Mutational analysis of a nanobody designed against a Pseudomonas phage NinX family protein

Target sequence: MSELVNVETSSLEGRALDWAVAIVEGWTPDRPQDGQLKKNGIIVLAGHHKPDGTKRYSFSPSTSWICGGPLIDKYHFDFTFERLGLVYAYPCDEAGKQVIYIYNDDYRARYGDTHLIAMCRSLVHWKLGEVVTIPAALLEQTP

Starting nanobody sequence: EVQLVESGGGVVQPGGSLRLSCVASRIFVVFYPMAWYRQTPGNQRDWLATIYTGGRTEYADSVKGRFTVSRDNAKNTVYLQMNSLRPEDTALYYCRDNLHDYWGQGTLVTVSS

Predicted complex (target, then binder):
């Protein structure tokens, strides 16, 4: 059994954040120790990975607009740019109203250094909560 | 395909206890927020409790202090421990994957005096 750890969503970054977004988006753990997930026969690796001749694709919504941009549209994210290194992101309904969730005063997981990081953290917090379970291997190195 | 199978329902006297089980397949419950709901005939399903991926729990006011949600990751199972049961707790009880909106078939609890 791969080692799992609990991590505050507001602290997620890199491969760990990308893993959590993959869980939200319906990807199923396949090889958690490698950050590998599957969906409908397609294999992805959480984080940015160089092509290696296999059909294992990168899933890196926190750092790649190709991966993250569609999520902005899907969840109708609203952004507040406070300054360089501090962005807030809020999902909205189709009428443009920010989604209300149960956590009173806990908006800390709605921000990040970039639009993509803020969006990914906000999505993970909304769908999974303020603390998430991550394969420990994904916290050891940035890909 | 995700499947959730509830069990442990039955007939119990007021003040009694039951433990419901929800066994999941095709997902690992450790990665997903899981919830319990109940439904009486002609009414909407009422939320009772949620266990989040980090282990934090939340309860509806109507069951707080009497019901406890927990999970066993090795058995891929979520539990609802129900104590101090009342006749108004009589309902069909459902387990739910809150992320993907999958529901079980339900297990019937009857509290009769």
């Amino acid at each position: 059994m791969s080692e799992l750890v609990n991590v505050e969503t507001s602290s997620l970054e890199g491969r760990a954040l990308d893993w959590a977004v993959a869980i939200v988006e319906g990807w199923t753990p396949d090889r958690p120790q490698d950050g590998q997930l599957k969906k409908n026969g397609i294999i992805v690796l959480a984080g940015h990975h160089k092509p290696d001749g296999t059909k294992r694709y990168s899933f890196s919504p926190s750092t790649s607009w190709i991966c993250g941009g569609p999520l902005i549209d899907k969840y109708h994210f609203d952004f507040t740019f406070e300054r360089l290194g501090l962005v807030y992101a809020y999902p909205c309904d189709e009428a443009g109203k920010q989604v209300i969730y149960i956590y009173n005063d806990d908006y800390r997981a709605r921000y990040g250094d970039t639009h993509l990081i803020a969006m990914c953290r906000s999505l993970v917090h909304w769908k999974l909560g303020e603390v998430v379970t991550i394969p420990a291997a994904l916290l050891e190195q940035t890909p | 395909e995700v499947q959730l199978v509830e069990s442990g329902g039955g007939v119990v006297q007021p003040g009694g206890s039951l433990r419901l089980s929800c066994v999941a397949s095709r997902i690992f419950v450790v990665f997903y927020p899981m919830a319990w709901y109940r439904q009486t005939p002609g009414n909407q399903r009422d939320w009772l409790a949620t266990i989040y991926t980090g282990g934090r729990t939340e309860y509806a006011d109507s069951v707080k202090g009497r019901f406890t949600v927990s999970r066993d990751n090795a058995k891929n199972t979520v539990y609802l421990q129900m104590n101090s049961l009342r006749p108004e707790d009589t309902a069909l009880y459902y387990c739910r994957d809150n992320l993907h909106d999958y529901w079980g078939q339900g297990t019937l609890v009857t509290v009769s005096s």

In the starting complex, the nanobody lay across helical and strand segments of the NinX family protein. From CDR1, Val30 and Phe31 covered a largely nonpolar patch formed by target Leu4, Trp19, Ile23, Pro29 and Thr133, while Pro33 rested on target Leu128. CDR2 ran beside the target strand containing Val131 and Thr133, and Leu99 of CDR3 met the helical target residues Ile23, Val24 and Lys127. Residues are numbered sequentially along each chain, not by an antibody convention. All structures and changes in binding described here were computed, and none was observed experimentally.

1. The first step introduced Glu58Met in CDR2, where the glutamate only grazed target Tyr103. The mutation was predicted to stabilize the complex and was kept in the running best. Met58 packed against the neighbouring Ile102 in the same target loop. A flexible, nonpolar side chain probably suited this surface better than a carboxylate, which is costly to remove from water without a polar partner.

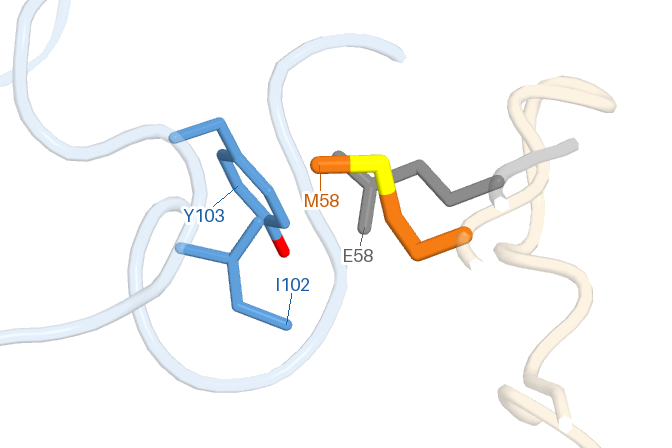
Glu58Met beside target Ile102 and Tyr103, with the old side chain in gray, the new one in orange and target residues in blue. Each close-up shows one of several predicted models, with close polar atoms joined by dashes; the description keeps to bonds found in a majority of the models.

2. Val30Ile lengthened a CDR1 side chain that lay against target Leu4 and Thr133. Predicted stability was essentially unchanged, and the running best kept valine. Isoleucine touched the same residues, suggesting that its additional carbon was tolerated but found little more to cover.

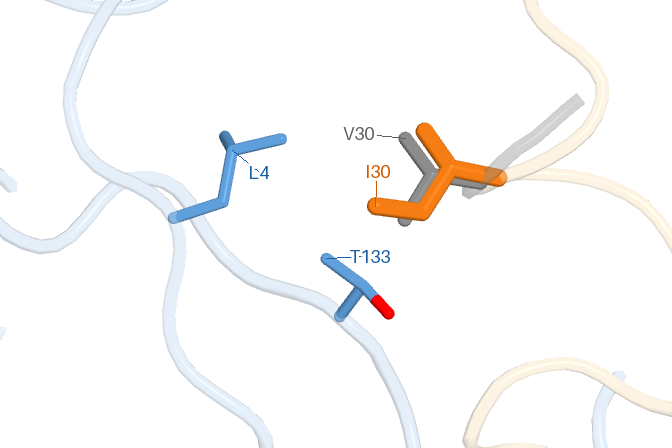
Val30Ile with target Leu4 and Thr133.

3. Thr53Leu replaced a CDR2 threonine that hydrogen-bonded to the backbone of target Leu128 and Val131 and, through its own backbone, to target Thr133. Leucine was predicted to stabilize the complex, and it joined Met58 in the running best. The threonine's hydrogen bonds disappeared, but Leu53 packed on target Val132, and the backbone of nanobody Val30 now bonded to Thr133. Burying a medium-sized aliphatic group against this strand, perhaps aided by the new backbone bond, apparently outweighed the lost polar contacts.

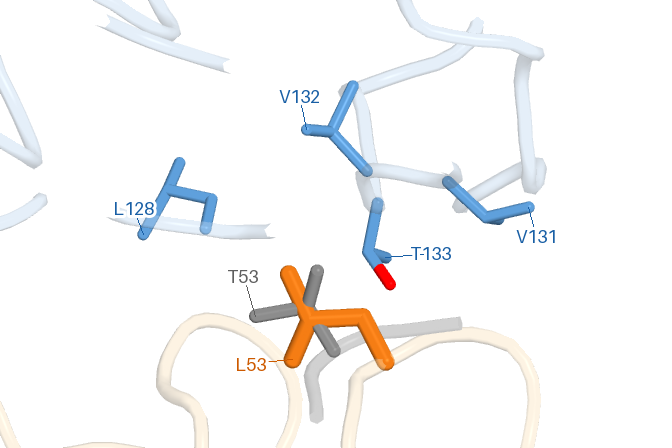
Thr53Leu among target Leu128, Val131, Val132 and Thr133.

4. Gly54Ala added a methyl group at the next CDR2 position, which had been in marginal contact with target Asn6 and Val131. The model predicted that this would destabilize the complex, so glycine was retained. Ala54 did pack against Val131, and the contacts alone therefore did not explain the loss. The loop may have needed either the close approach or the backbone angles that glycine allows.

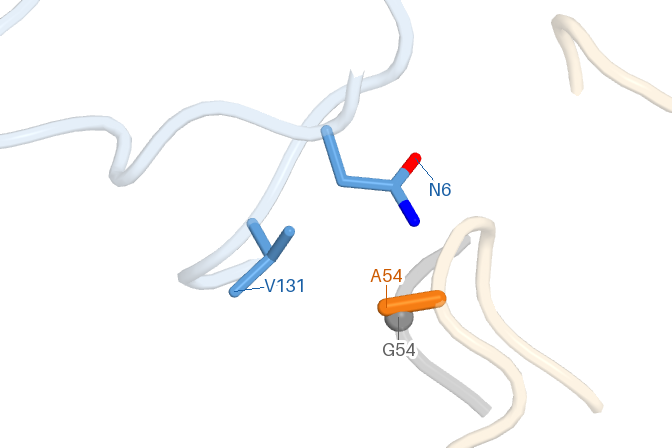
Gly54Ala near target Asn6 and Val131.

5. Leu53Trp exchanged the nanobody leucine resting on target Val132 for the largest aromatic side chain. This was predicted to destabilize the complex severely and was not carried forward. No reliable binding arrangement emerged, so new contacts could not be assigned. The rigid indole ring was probably too bulky for the space that leucine occupied.

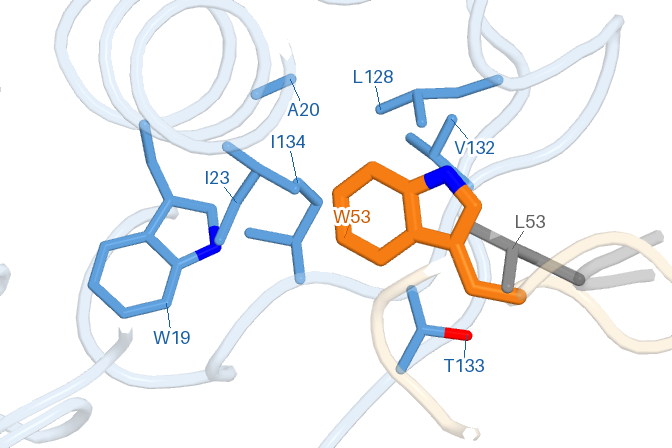
Leu53Trp with surrounding target residues, including Trp19, Ile23, Leu128, Val132 and Ile134.

6. Phe28Met altered a CDR1 residue that, in the running best, leaned on Met1 at the target's amino terminus. The mutation was predicted neither to stabilize nor to destabilize the complex appreciably, and phenylalanine stayed. Met28 made no persistent contact with the target, which suggested that the ring's interaction with the chain end had contributed little.

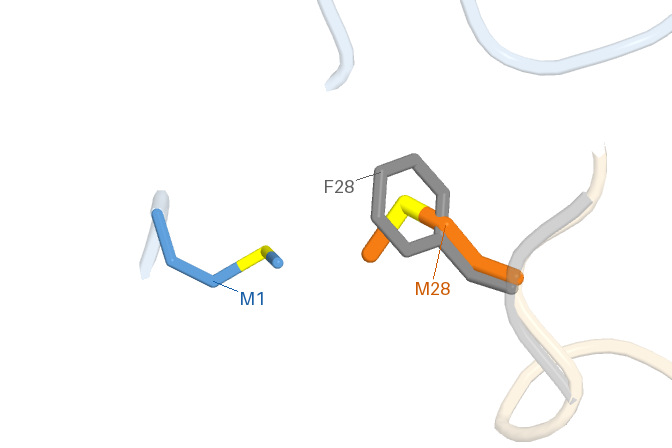
Phe28Met near target Met1.

7. Pro33Asp placed an acidic residue in CDR1 where proline had packed against target Leu128. Destabilization of the complex was predicted, and the running best was unchanged. Asp33 found no lasting partner, and the nanobody shifted on the target. Its Phe28 moved onto target Leu4 and its Tyr32 onto target Thr28 and Pro29, while Val30 lost Leu4 and both Val30 and Phe31 lost their hold on Thr133. Proline may have supplied a nonpolar face for Leu128 as well as a backbone restraint that positioned the loop.

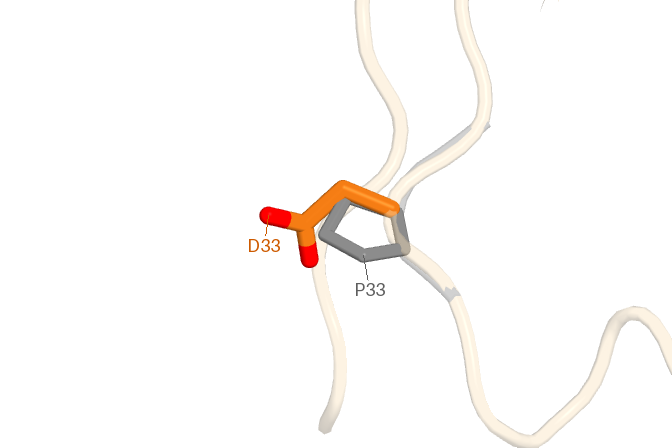
Pro33Asp with the earlier nanobody superposed on the variant's pose, where no target residue is near enough to be drawn.

8. Phe31Met removed the CDR1 ring that contacted target Leu4, Trp19, Ile23, Pro29 and Thr133. The predicted result was a strongly destabilized complex, and the mutation was discarded. The variant could not be placed on the target with confidence. Although methionine is also hydrophobic, its narrow, flexible chain probably could not fill this patch as a flat aromatic ring did.

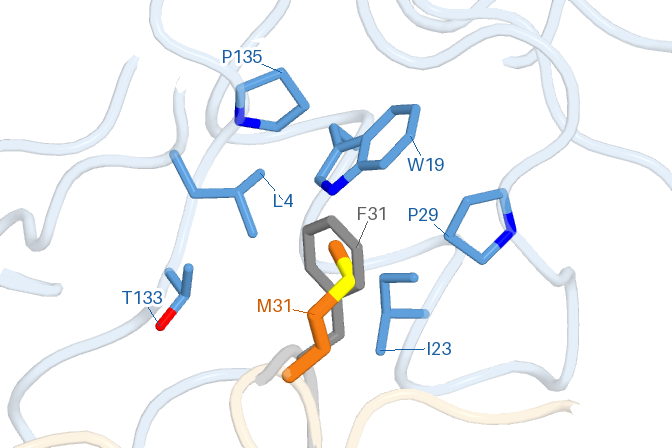
Phe31Met with target Leu4, Trp19, Ile23, Pro29, Thr133 and Pro135.

9. Arg56Ile changed a CDR2 arginine that formed a salt bridge with target Glu130, packed on target Tyr103 and hydrogen-bonded to that tyrosine's backbone. Isoleucine was predicted to destabilize the complex, leaving arginine in the running best. Ile56 merely brushed target Val131. The likely cause was that a short, uncharged side chain could neither reach the same loop residues nor complement their negative charge.

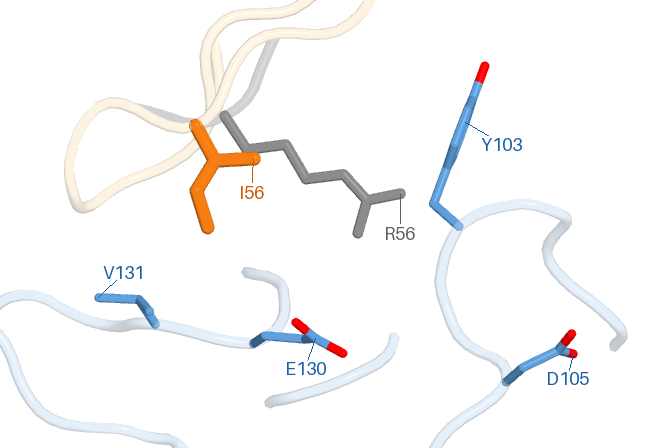
Arg56Ile with target Tyr103, Asp105, Glu130 and Val131.

10. Gly54Met put a long side chain on the nanobody glycine that lay at the edge of contact with target Asn6 and Val131. It was predicted to destabilize the complex greatly and was not adopted. The model gave no dependable pose. Since alanine had carried a smaller penalty, the two results together suggested crowding that worsened with side-chain size.

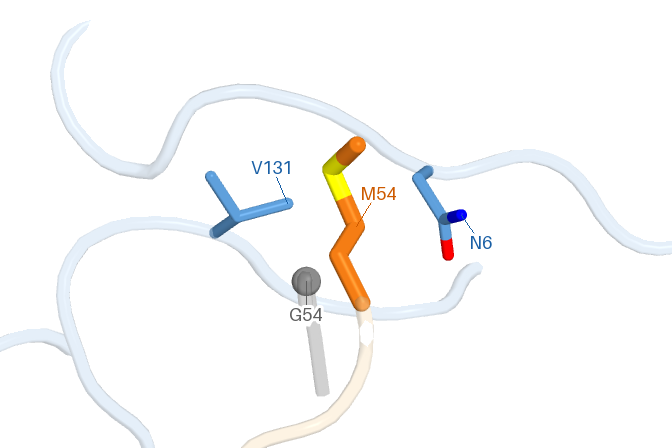
Gly54Met near target Asn6 and Val131.

11. Leu53Lys substituted a positively charged residue for the CDR2 leucine in contact with target Val132. A large destabilization of the complex was predicted, and Leu53 remained. Here too the nanobody's placement was uncertain. Lysine has an aliphatic stem, but its terminal amino group was probably difficult to accommodate in a confined, nonpolar setting.

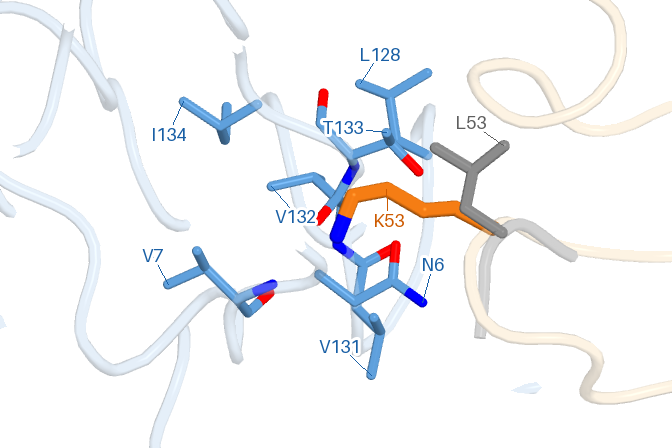
Leu53Lys superposed on the earlier design's pose, with nearby target residues including Asn6, Leu128, Val131, Val132 and Ile134.

12. Tyr52Leu replaced a CDR2 aromatic ring that packed against target Tyr103. The mutation was predicted to stabilize the complex and became part of the running best. Leu52 preserved the Tyr103 contact, and the adjacent Leu53 additionally touched target Val131 in this model. The smaller side chain may have let CDR2 settle closer to the strand while still covering the target's ring.

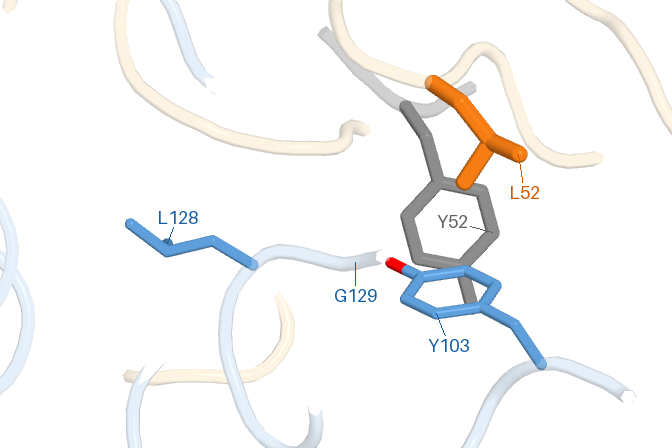
Tyr52Leu with target Tyr103, Leu128 and Gly129.

13. Phe31Tyr added a hydroxyl group to the nanobody ring seated among target Leu4, Trp19, Ile23, Pro29 and Thr133. Stabilization of the complex was predicted, and tyrosine was carried forward. Tyr31 kept all these contacts except Thr133. Elsewhere, framework Trp47 packed on target Ile102 and CDR3 Leu99 on target Val24, while Phe28 left target Met1. No hydrogen bond was identified for the hydroxyl, so the gain may have come from a small reseating of the nanobody with the aromatic anchor intact.

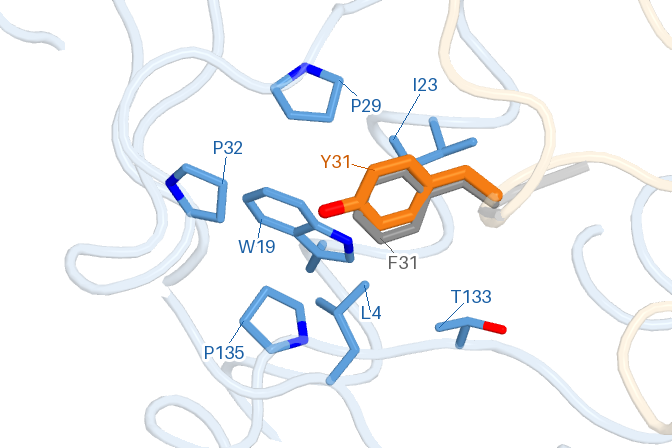
Phe31Tyr with surrounding target residues, including Leu4, Trp19, Ile23, Pro29 and Pro32.

14. Asn98Met replaced a CDR3 asparagine that hydrogen-bonded to target Tyr103. This mutation was predicted to destabilize the complex and was set aside. Met98 had no consistent target contact. Nanobody Trp47 and Met58 also lost their packing on target Ile102, and Arg56 lost a salt bridge it had been making with target Asp105. The asparagine's hydrogen bond may thus have helped hold this whole target loop against the nanobody.

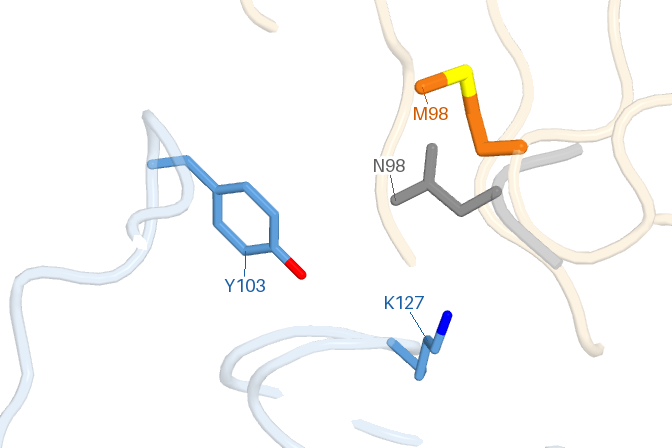
Asn98Met with target Tyr103 and Lys127.

15. Leu53Glu introduced a negative charge at the CDR2 position that packed on target Val132. The complex was predicted to be heavily destabilized, and leucine was again retained. No trustworthy pose was obtained. Because lysine had fared similarly, the likely difficulty was burial of a charge of either sign.

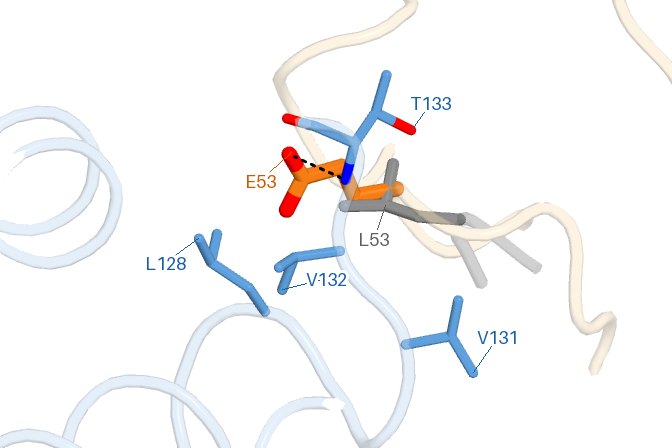
Leu53Glu with target Leu128, Val131, Val132 and Thr133.

The best design overall was that of step 13, which combined Phe31Tyr, Tyr52Leu, Thr53Leu and Glu58Met. It was predicted to form a much more stable complex than the starting nanobody, although confidence in its modelled interface was only moderate.

Final nanobody sequence: EVQLVESGGGVVQPGGSLRLSCVASRIFVVYYPMAWYRQTPGNQRDWLATILLGGRTMYADSVKGRFTVSRDNAKNTVYLQMNSLRPEDTALYYCRDNLHDYWGQGTLVTVSS

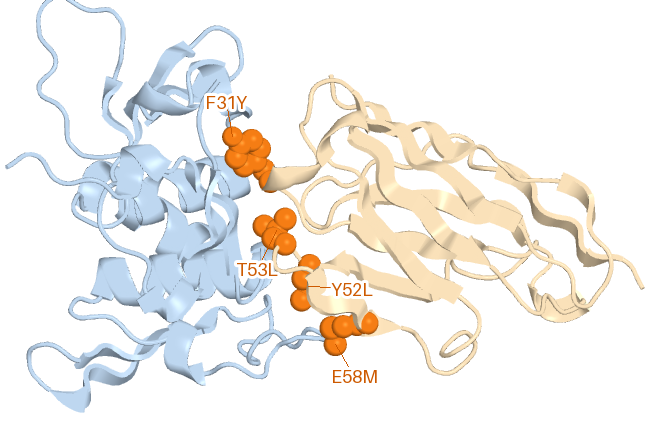
The final complex, with the target in pale blue, the nanobody in pale orange and the side chains that differ from the start as orange spheres.

Taken together, the predictions favored a binder that covered this target's nonpolar surfaces with closely sized side chains and kept specific polar links to its loops. Nanobody position 31 called for an aromatic ring, preferably tyrosine, against target Leu4, Trp19, Ile23 and Pro29, with Pro33 nearby on target Leu128. In CDR2, the preferred residues were leucine at 53 against target Val132, leucine at 52 against target Tyr103 and methionine at 58 against target Ile102. Arg56 supplied a positive charge for target Asp105 and Glu130, and Asn98 a hydrogen bond to Tyr103. Positions 28 and 30 were indifferent to the hydrophobic exchanges tried. The predictions argued against a charge or a very large ring at 53, added bulk at Gly54, loss of the ring at 31, an acid in place of Pro33, and hydrophobic replacements for Arg56 or Asn98.